# Mutating a minibinder against a BolA/IbaG family protein

The target is a bacterial BolA/IbaG family iron-sulfur metabolism protein.

Target sequence: MKLCDQIQKALEAHFKTVLIRDERGDGHFVQVVCVDDIFNGQSLVARSRGINKVVLPWQEKVHAWSVKGFTFDEWERKKDTFEYQQYQHYPKY

Starting binder sequence: SLSEEEIEDYLRLFVGNAYLGNHEEIRDLANEVKDKEVLERAIRRLEDKLINSGLDEERIERVKEAIRIIREVIRER

Co-folded model of the target and the binder:
Amino acid sequence: MKLCDQIQKALEAHFKTVLIRDERGDGHFVQVVCVDDIFNGQSLVARSRGINKVVLPWQEKVHAWSVKGFTFDEWERKKDTFEYQQYQHYPKY
Amino acid sequence: SLSEEEIEDYLRLFVGNAYLGNHEEIRDLANEVKDKEVLERAIRRLEDKLINSGLDEERIERVKEAIRIIREVIRER
């Protein structure tokens, strides 16, 4: 099972919507978006801390890594921007 | 105050966003962190990456810009 498939499954156990961008297609530069209203009222670091706890087993395998949590209202404003159009669900089938 | 574990979480976020060129996120994180010492540690971590991590030219420029942004946030306080 590919690295991003494993990360996707682990995060989906905790967050409603999970999208991943593998910047170079080789699993070394991975960006994660989690969308869930559980993030309401949380600071940026609190949101990221919650995501990082789930992905900790993979952090040594990924060279560079970014995680970001949005509420659904926030994501509605971001999802169609150029910045976020390269995020996708894994597996890609 | 932040625990060492929480500080390390911030440092990892600064490094990852710096490598990926997410400079708005760098500014947002830097503005959220109240403790200047944590921001100074983030700068030192990024400077170490410039020296010791064999970064390509693109990553070098991204990391340099991240450092500049964090320094701006510190200065404006």

All structures and binding outcomes described here are computed predictions, not measurements.

## Step 1: L55→N

Problem: The starting binder is the first reference. Its loop residue L55 has no lasting contact with the target. What does a polar asparagine do there?

Solution: The ranking is essentially unchanged, and the reference keeps L55. N55 makes no lasting contact either. Elsewhere, binder D28 gains a salt bridge to target K68, while binder D56 and R59 lose theirs to target R24 and E23.

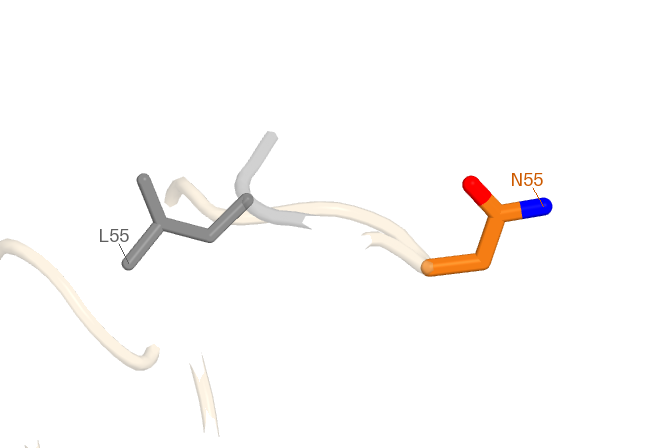
L55→N, with the old binder overlaid on the new pose, the old side chain gray and the new one orange; target residues, blue in close-ups, are too distant to appear. Throughout, dashed lines are the polar contacts of just the one model drawn; some don't hold up in repeat predictions, and the text doesn't count them.

## Step 2: N22→D

Problem: Binder N22 sits in a loop and only grazes target Q31 and S66. How does aspartate, similar in shape but negatively charged, compare?

Solution: It comes out far ahead in the prediction and becomes part of the reference. D22 forms a salt bridge with target K68. It also lies near the negative target E83, but the attraction to lysine apparently outweighs that repulsion.

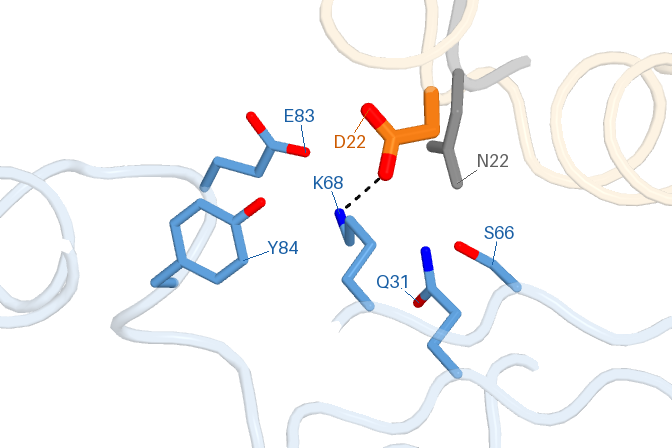
N22→D with target Q31, S66, K68, E83 and Y84.

## Step 3: E6→R

Problem: In binder helix 1, E6 makes marginal contact with target V45 and R49. What follows from reversing its charge?

Solution: The mutation is predicted to impair binding, so E6 stays. R6 rests against target R49, and bringing these positive charges together probably costs more than the added contact returns.

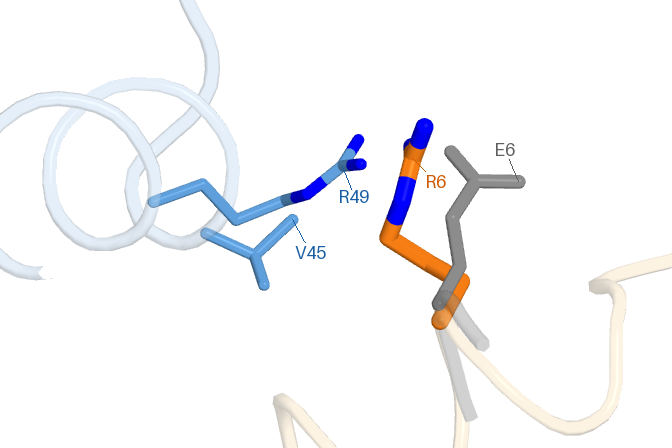
E6→R beside target V45 and R49.

## Step 4: Y10→W

Problem: Binder Y10, in helix 1, lies against target V45. How does the larger tryptophan ring fare?

Solution: The design ranks worse and is dropped. W10 still meets V45, but binder L13 loses its contact with that valine, and binder L29 and E24 lose theirs with target L44 and K78. New contacts, from binder R12 to target Q59 and binder D28 to target L44, apparently fail to compensate. The bulkier ring may disturb the fit of its neighbors.

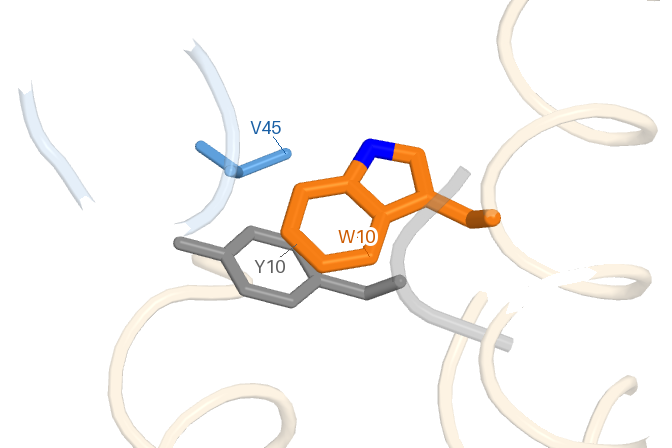
Y10→W next to target V45.

## Step 5: E25→F

Problem: In binder helix 2, E25 leans against target K68. What happens when phenylalanine replaces this acid?

Solution: The two designs rank about level, and the reference retains E25. F25 touches target L44 as well as K68. The added hydrophobic contact may roughly offset the loss of a negative charge near the lysine.

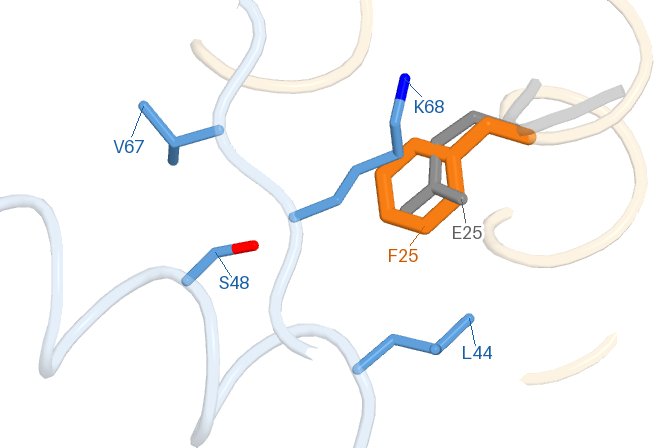
E25→F with target L44, S48, V67 and K68.

## Step 6: E25→D

Problem: Aspartate keeps the charge of binder E25 on a shorter side chain. How does that play out beside target K68?

Solution: This variant comes out behind in the prediction and is set aside. D25 forms a salt bridge with K68 but sits near the like-charged target E83. Meanwhile, binder D22 loses its bridge to K68, and binder E24 its bridge to target K78. The new pairing seems to displace a useful one instead of adding to it.

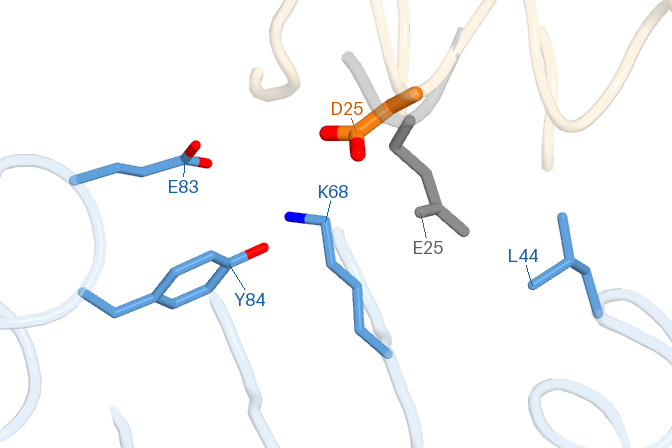
E25→D with target L44, K68, E83 and Y84.

## Step 7: G16→Q

Problem: Binder G16, in helix 1, has no side chain and only brushes target W65. What does glutamine do here?

Solution: It ranks far worse, so glycine remains. Q16 makes no more contact with W65, while binder Y19, L20 and D56 lose contacts with target A64, E23 and R24, respectively. Glycine probably lets the helix approach the target more closely than glutamine allows.

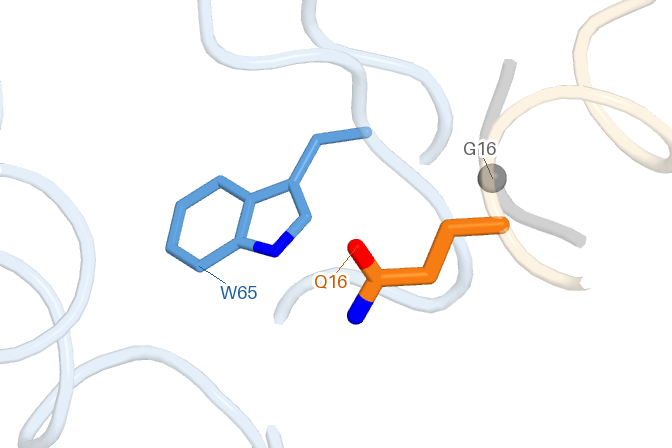
G16→Q near target W65.

## Step 8: D9→E

Problem: Binder D9, in helix 1, lies against target R49 and forms a salt bridge with it. Does lengthening the acid by one methylene group matter?

Solution: The mutation is predicted to improve binding and enters the reference. E9 keeps the interactions with R49 and also reaches target V45, and binder E6 gains its own bridge to R49. The extra length likely allows nonpolar contact without sacrificing the charge pair.

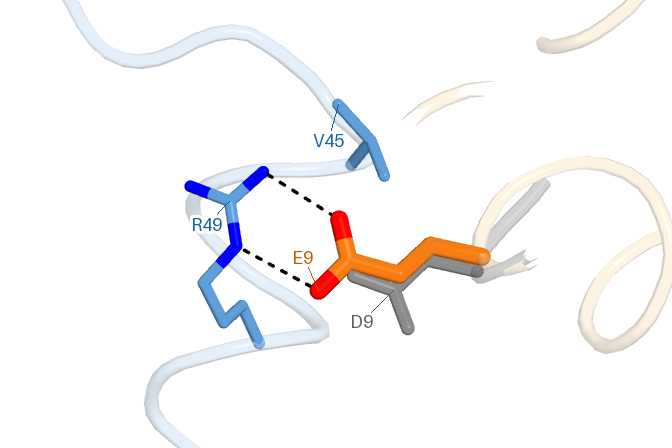
D9→E with target V45 and R49.

## Step 9: E9→I

Problem: Binder E9 now touches target V45 and pairs with target R49. How does a hydrophobic, branched isoleucine compare?

Solution: Isoleucine falls far behind in the prediction and is rejected. The model cannot place this binder reliably, so there are no new contacts to interpret. Loss of the salt bridge to R49 is a plausible cause.

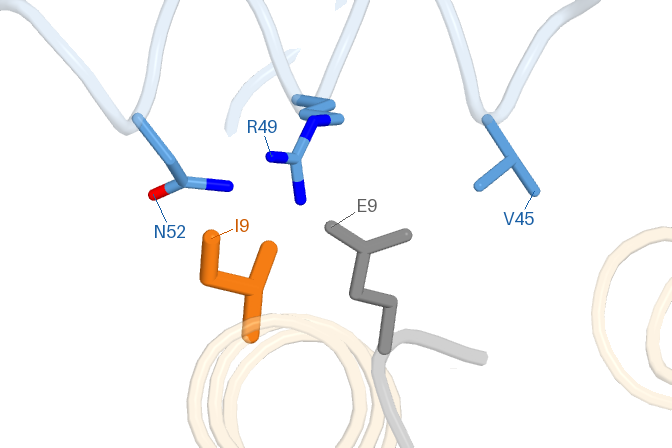
E9→I with target V45, R49 and N52.

## Step 10: L13→V

Problem: In binder helix 1, L13 sits against target V45 and S48. What is the effect of valine, also hydrophobic but smaller?

Solution: The design ranks worse, and L13 is kept. V13 hardly reaches either target residue. Binder E6 also loses its bridge to target R49, and binder E9 its contact with target V45. Valine appears too short to fill the space between the helices.

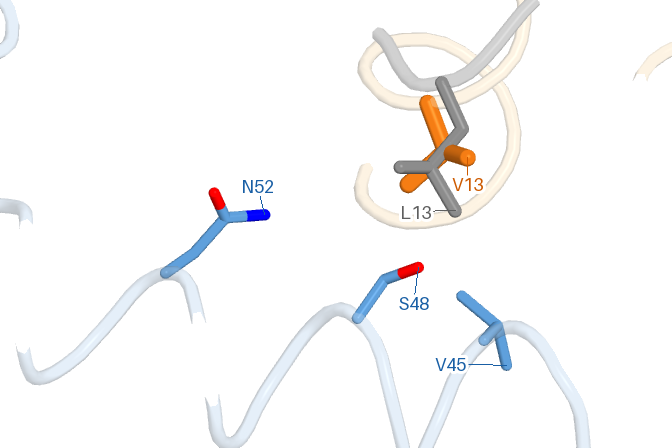
L13→V facing target V45, S48 and N52.

## Step 11: E9→Y

Problem: Tyrosine offers a ring and a hydroxyl group but no charge. How does it do in place of binder E9, which contacts target V45 and bridges to target R49?

Solution: It is predicted to impair binding severely, leaving E9 in the reference. Y9 lies along R49 and hydrogen-bonds to target N52 and the backbone of target S48, but the salt bridge is gone. Binder E58 also loses a bridge to target R24. Neutral hydrogen bonds seem a poor substitute for the charge pair at this position.

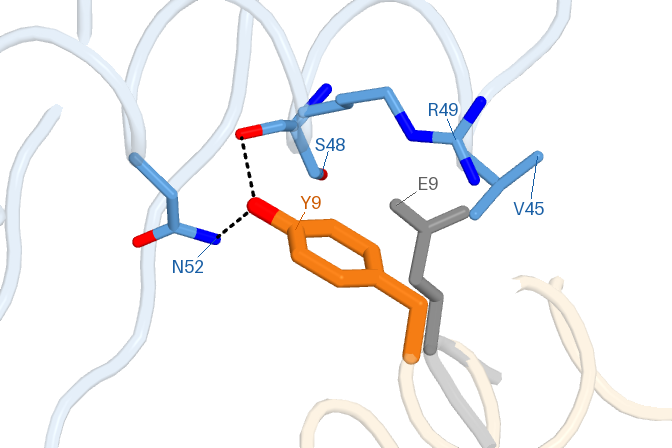
E9→Y among target V45, S48, R49 and N52.

## Step 12: E9→K

Problem: Lysine is long and flexible like glutamate, but positive. What happens when it takes the place of binder E9 against target V45 and R49?

Solution: The variant ranks far worse and is discarded. No dependable binding arrangement emerges, though repulsion from R49 is a reasonable guess. Together, the isoleucine, tyrosine and lysine results suggest that this position needs a negative charge.

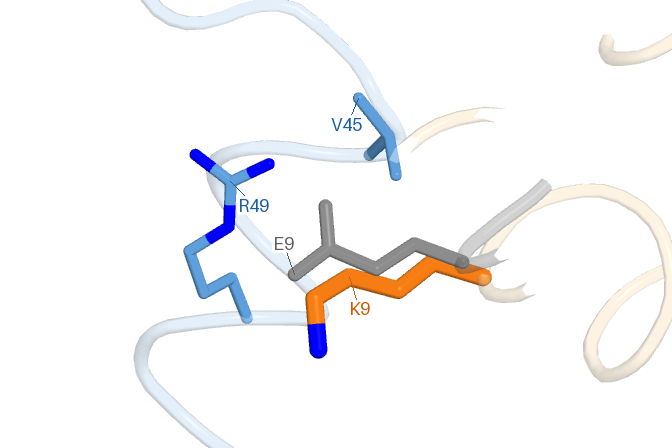
E9→K with target V45 and R49.

## Step 13: E25→Y

Problem: Binder E25 still rests against target K68. What does tyrosine bring to this helix 2 position?

Solution: Tyrosine comes out ahead in the prediction and is carried forward. Y25 contacts target L44 and K68, and binder D22 gains a hydrogen bond to target Q31. The ring likely suits the leucine and the nonpolar stem of the lysine. Phenylalanine touches the same residues in step 5 with no gain, though in an earlier reference, so those contacts alone do not explain the result.

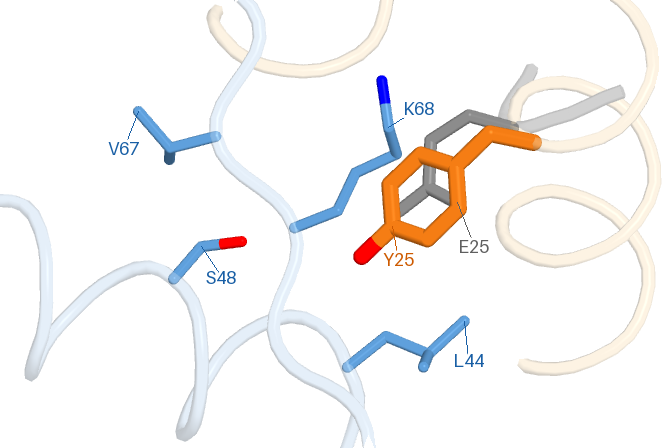
E25→Y with target L44, S48, V67 and K68.

## Step 14: L20→F

Problem: Binder L20, in helix 1, touches target E23 and the target's strand residues F29, Q31, W65 and S66. How does a larger, aromatic side chain fare?

Solution: The design ranks better and becomes the reference. F20 keeps those contacts and adds target V30 and A64, although binder Y19 loses touch with A64. Nearby, binder N17 gains a hydrogen bond to target K68, and the backbone of binder H23 gains one to target E83. The flat ring probably covers the strand surface more fully than leucine does.

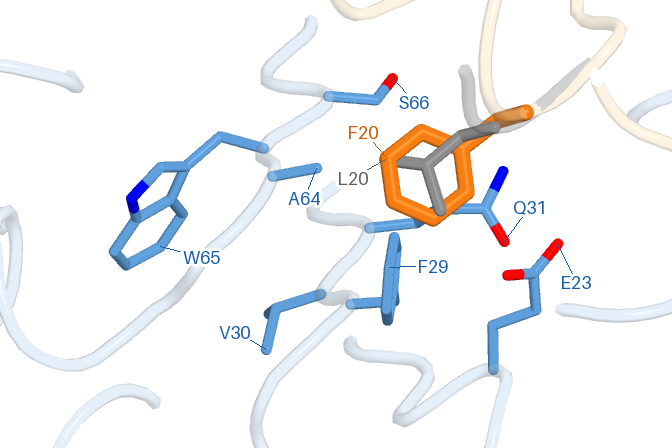
L20→F with target E23, F29, V30, Q31, A64, W65 and S66.

## Step 15: D22→I

Problem: Binder D22 now hydrogen-bonds to target Q31 and S66 and bridges to target K68, while remaining near target E83. What does isoleucine do in this loop?

Solution: The mutation is predicted to impair binding greatly, so D22 stays. I22 has no stable contact with the target, and the binder shifts position. Binder H23 and Y25 lose their backbone hydrogen bonds to E83, and Y25 parts from target F70. A branched hydrophobic group cannot replace the polar network and may also crowd the site.

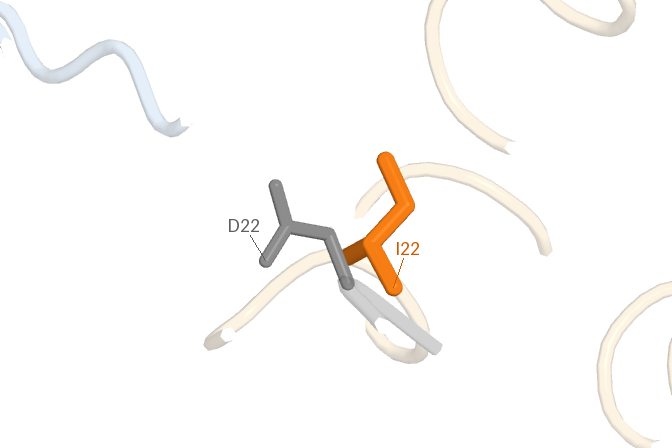
D22→I, with the old binder overlaid on the new pose and no target residue near enough to be drawn.

## Step 16: Y25→F

Problem: In the current reference, binder Y25 touches target L44, K68 and F70, and its backbone hydrogen-bonds to target E83. Does removing its hydroxyl group make a difference?

Solution: The design drops far behind in the prediction, and Y25 is retained. F25 still meets L44 and K68 but not F70, and the backbone bonds from binder positions 23, 24 and 25 to E83 disappear. The hydroxyl may help seat this whole segment, although no hydrogen bond of its own is seen.

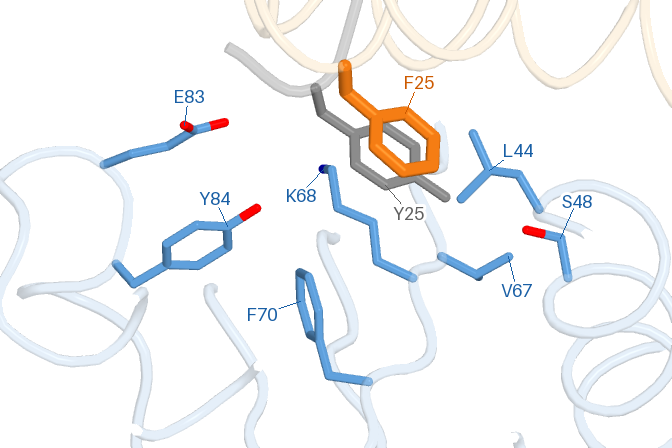
Y25→F with target residues including L44, K68, F70 and E83.

## Step 17: Y25→K

Problem: What if the ring of binder Y25, set against target L44, K68 and F70, gives way to a flexible, positive lysine?

Solution: Lysine ranks far worse and is not adopted. K25 keeps only the contact with K68. Binder N17 loses its hydrogen bond to K68, and binder D22 loses those to target Q31 and S66. Losing the ring and placing a positive charge beside K68 probably both contribute.

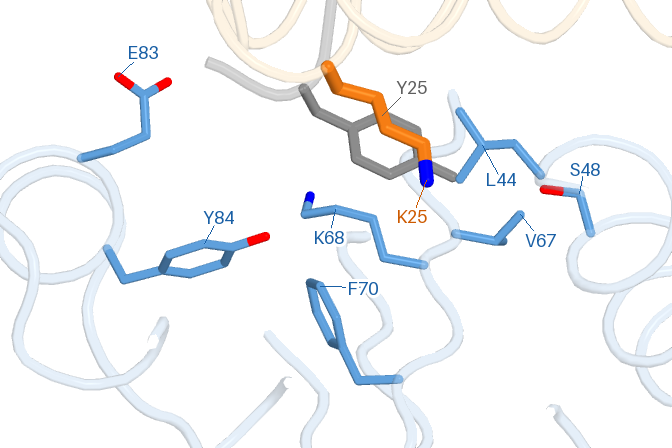
Y25→K with target residues including L44, K68, F70 and E83.

## Step 18: D22→A

Problem: Alanine trims binder D22 to a methyl group. With target Q31, S66 and K68 as the aspartate's partners and target E83 as a like-charged neighbor, what is the net effect?

Solution: The variant comes out behind in the prediction, and the reference stands. A22 only skims K68 and E83. Farther away, binder E6 loses its bridge to target R49, and binder E32 its hydrogen bond to the backbone of target V45. The missing carboxylate likely explains the setback, which may be milder than with isoleucine because alanine is easier to accommodate.

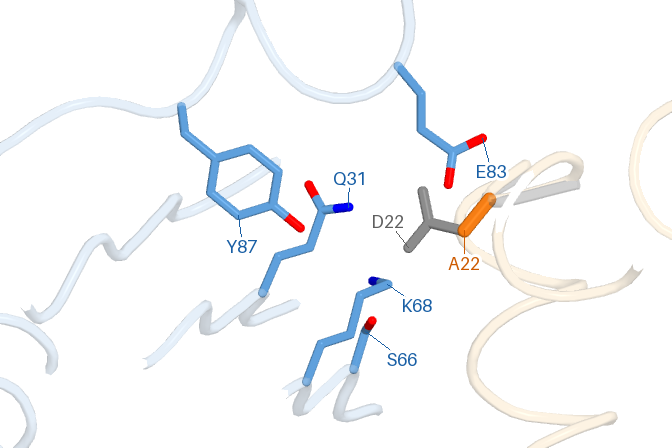
D22→A with target Q31, S66, K68, E83 and Y87.

## The final design: D9→E, L20→F, N22→D and E25→Y

The best design overall is the reference reached in step 14. It carries these four mutations and ranks far better than the starting binder, with a confidently predicted interface.

Final binder sequence: SLSEEEIEEYLRLFVGNAYFGDHEYIRDLANEVKDKEVLERAIRRLEDKLINSGLDEERIERVKEAIRIIREVIRER

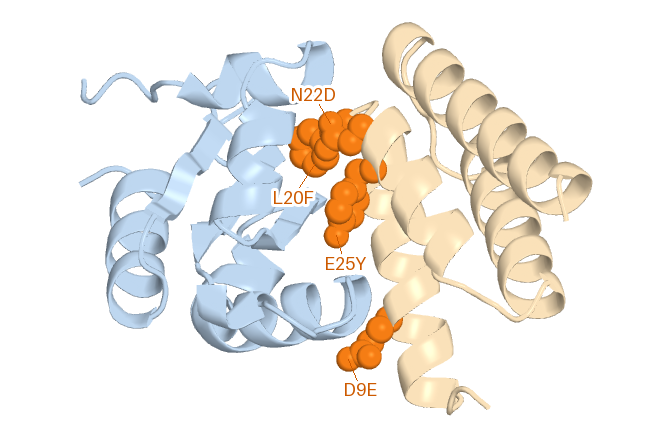
The whole final complex, with the target pale blue, the binder pale orange and the side chains that differ from the start as orange spheres.

## What this target wants from a binder

The predictions favor acids facing target R49 and K68. At binder position 9, glutamate is preferred, pairing with R49 while reaching target V45. At binder position 22, aspartate links K68 with target Q31 and S66. Uncharged residues fare worse at both sites, as do positive ones near R49 at binder positions 6 and 9.

They also favor particular rings: phenylalanine at binder position 20 to cover the target's strands, and tyrosine at position 25 against target L44, K68 and F70. Once that arrangement is in place, phenylalanine is no substitute at 25. Lysine there is also disfavored, as is aspartate, which appears to compete with binder D22.

Along binder helix 1, size seems to matter in both directions: the predictions prefer Y10 to the larger tryptophan, L13 to the shorter valine, and G16 to glutamine. Binder L29 and E32 against target L44, and salt bridges from binder D56, R59 and R62 to the target's E23–R24 loop, also belong to the modelled interface, but no step tests them directly.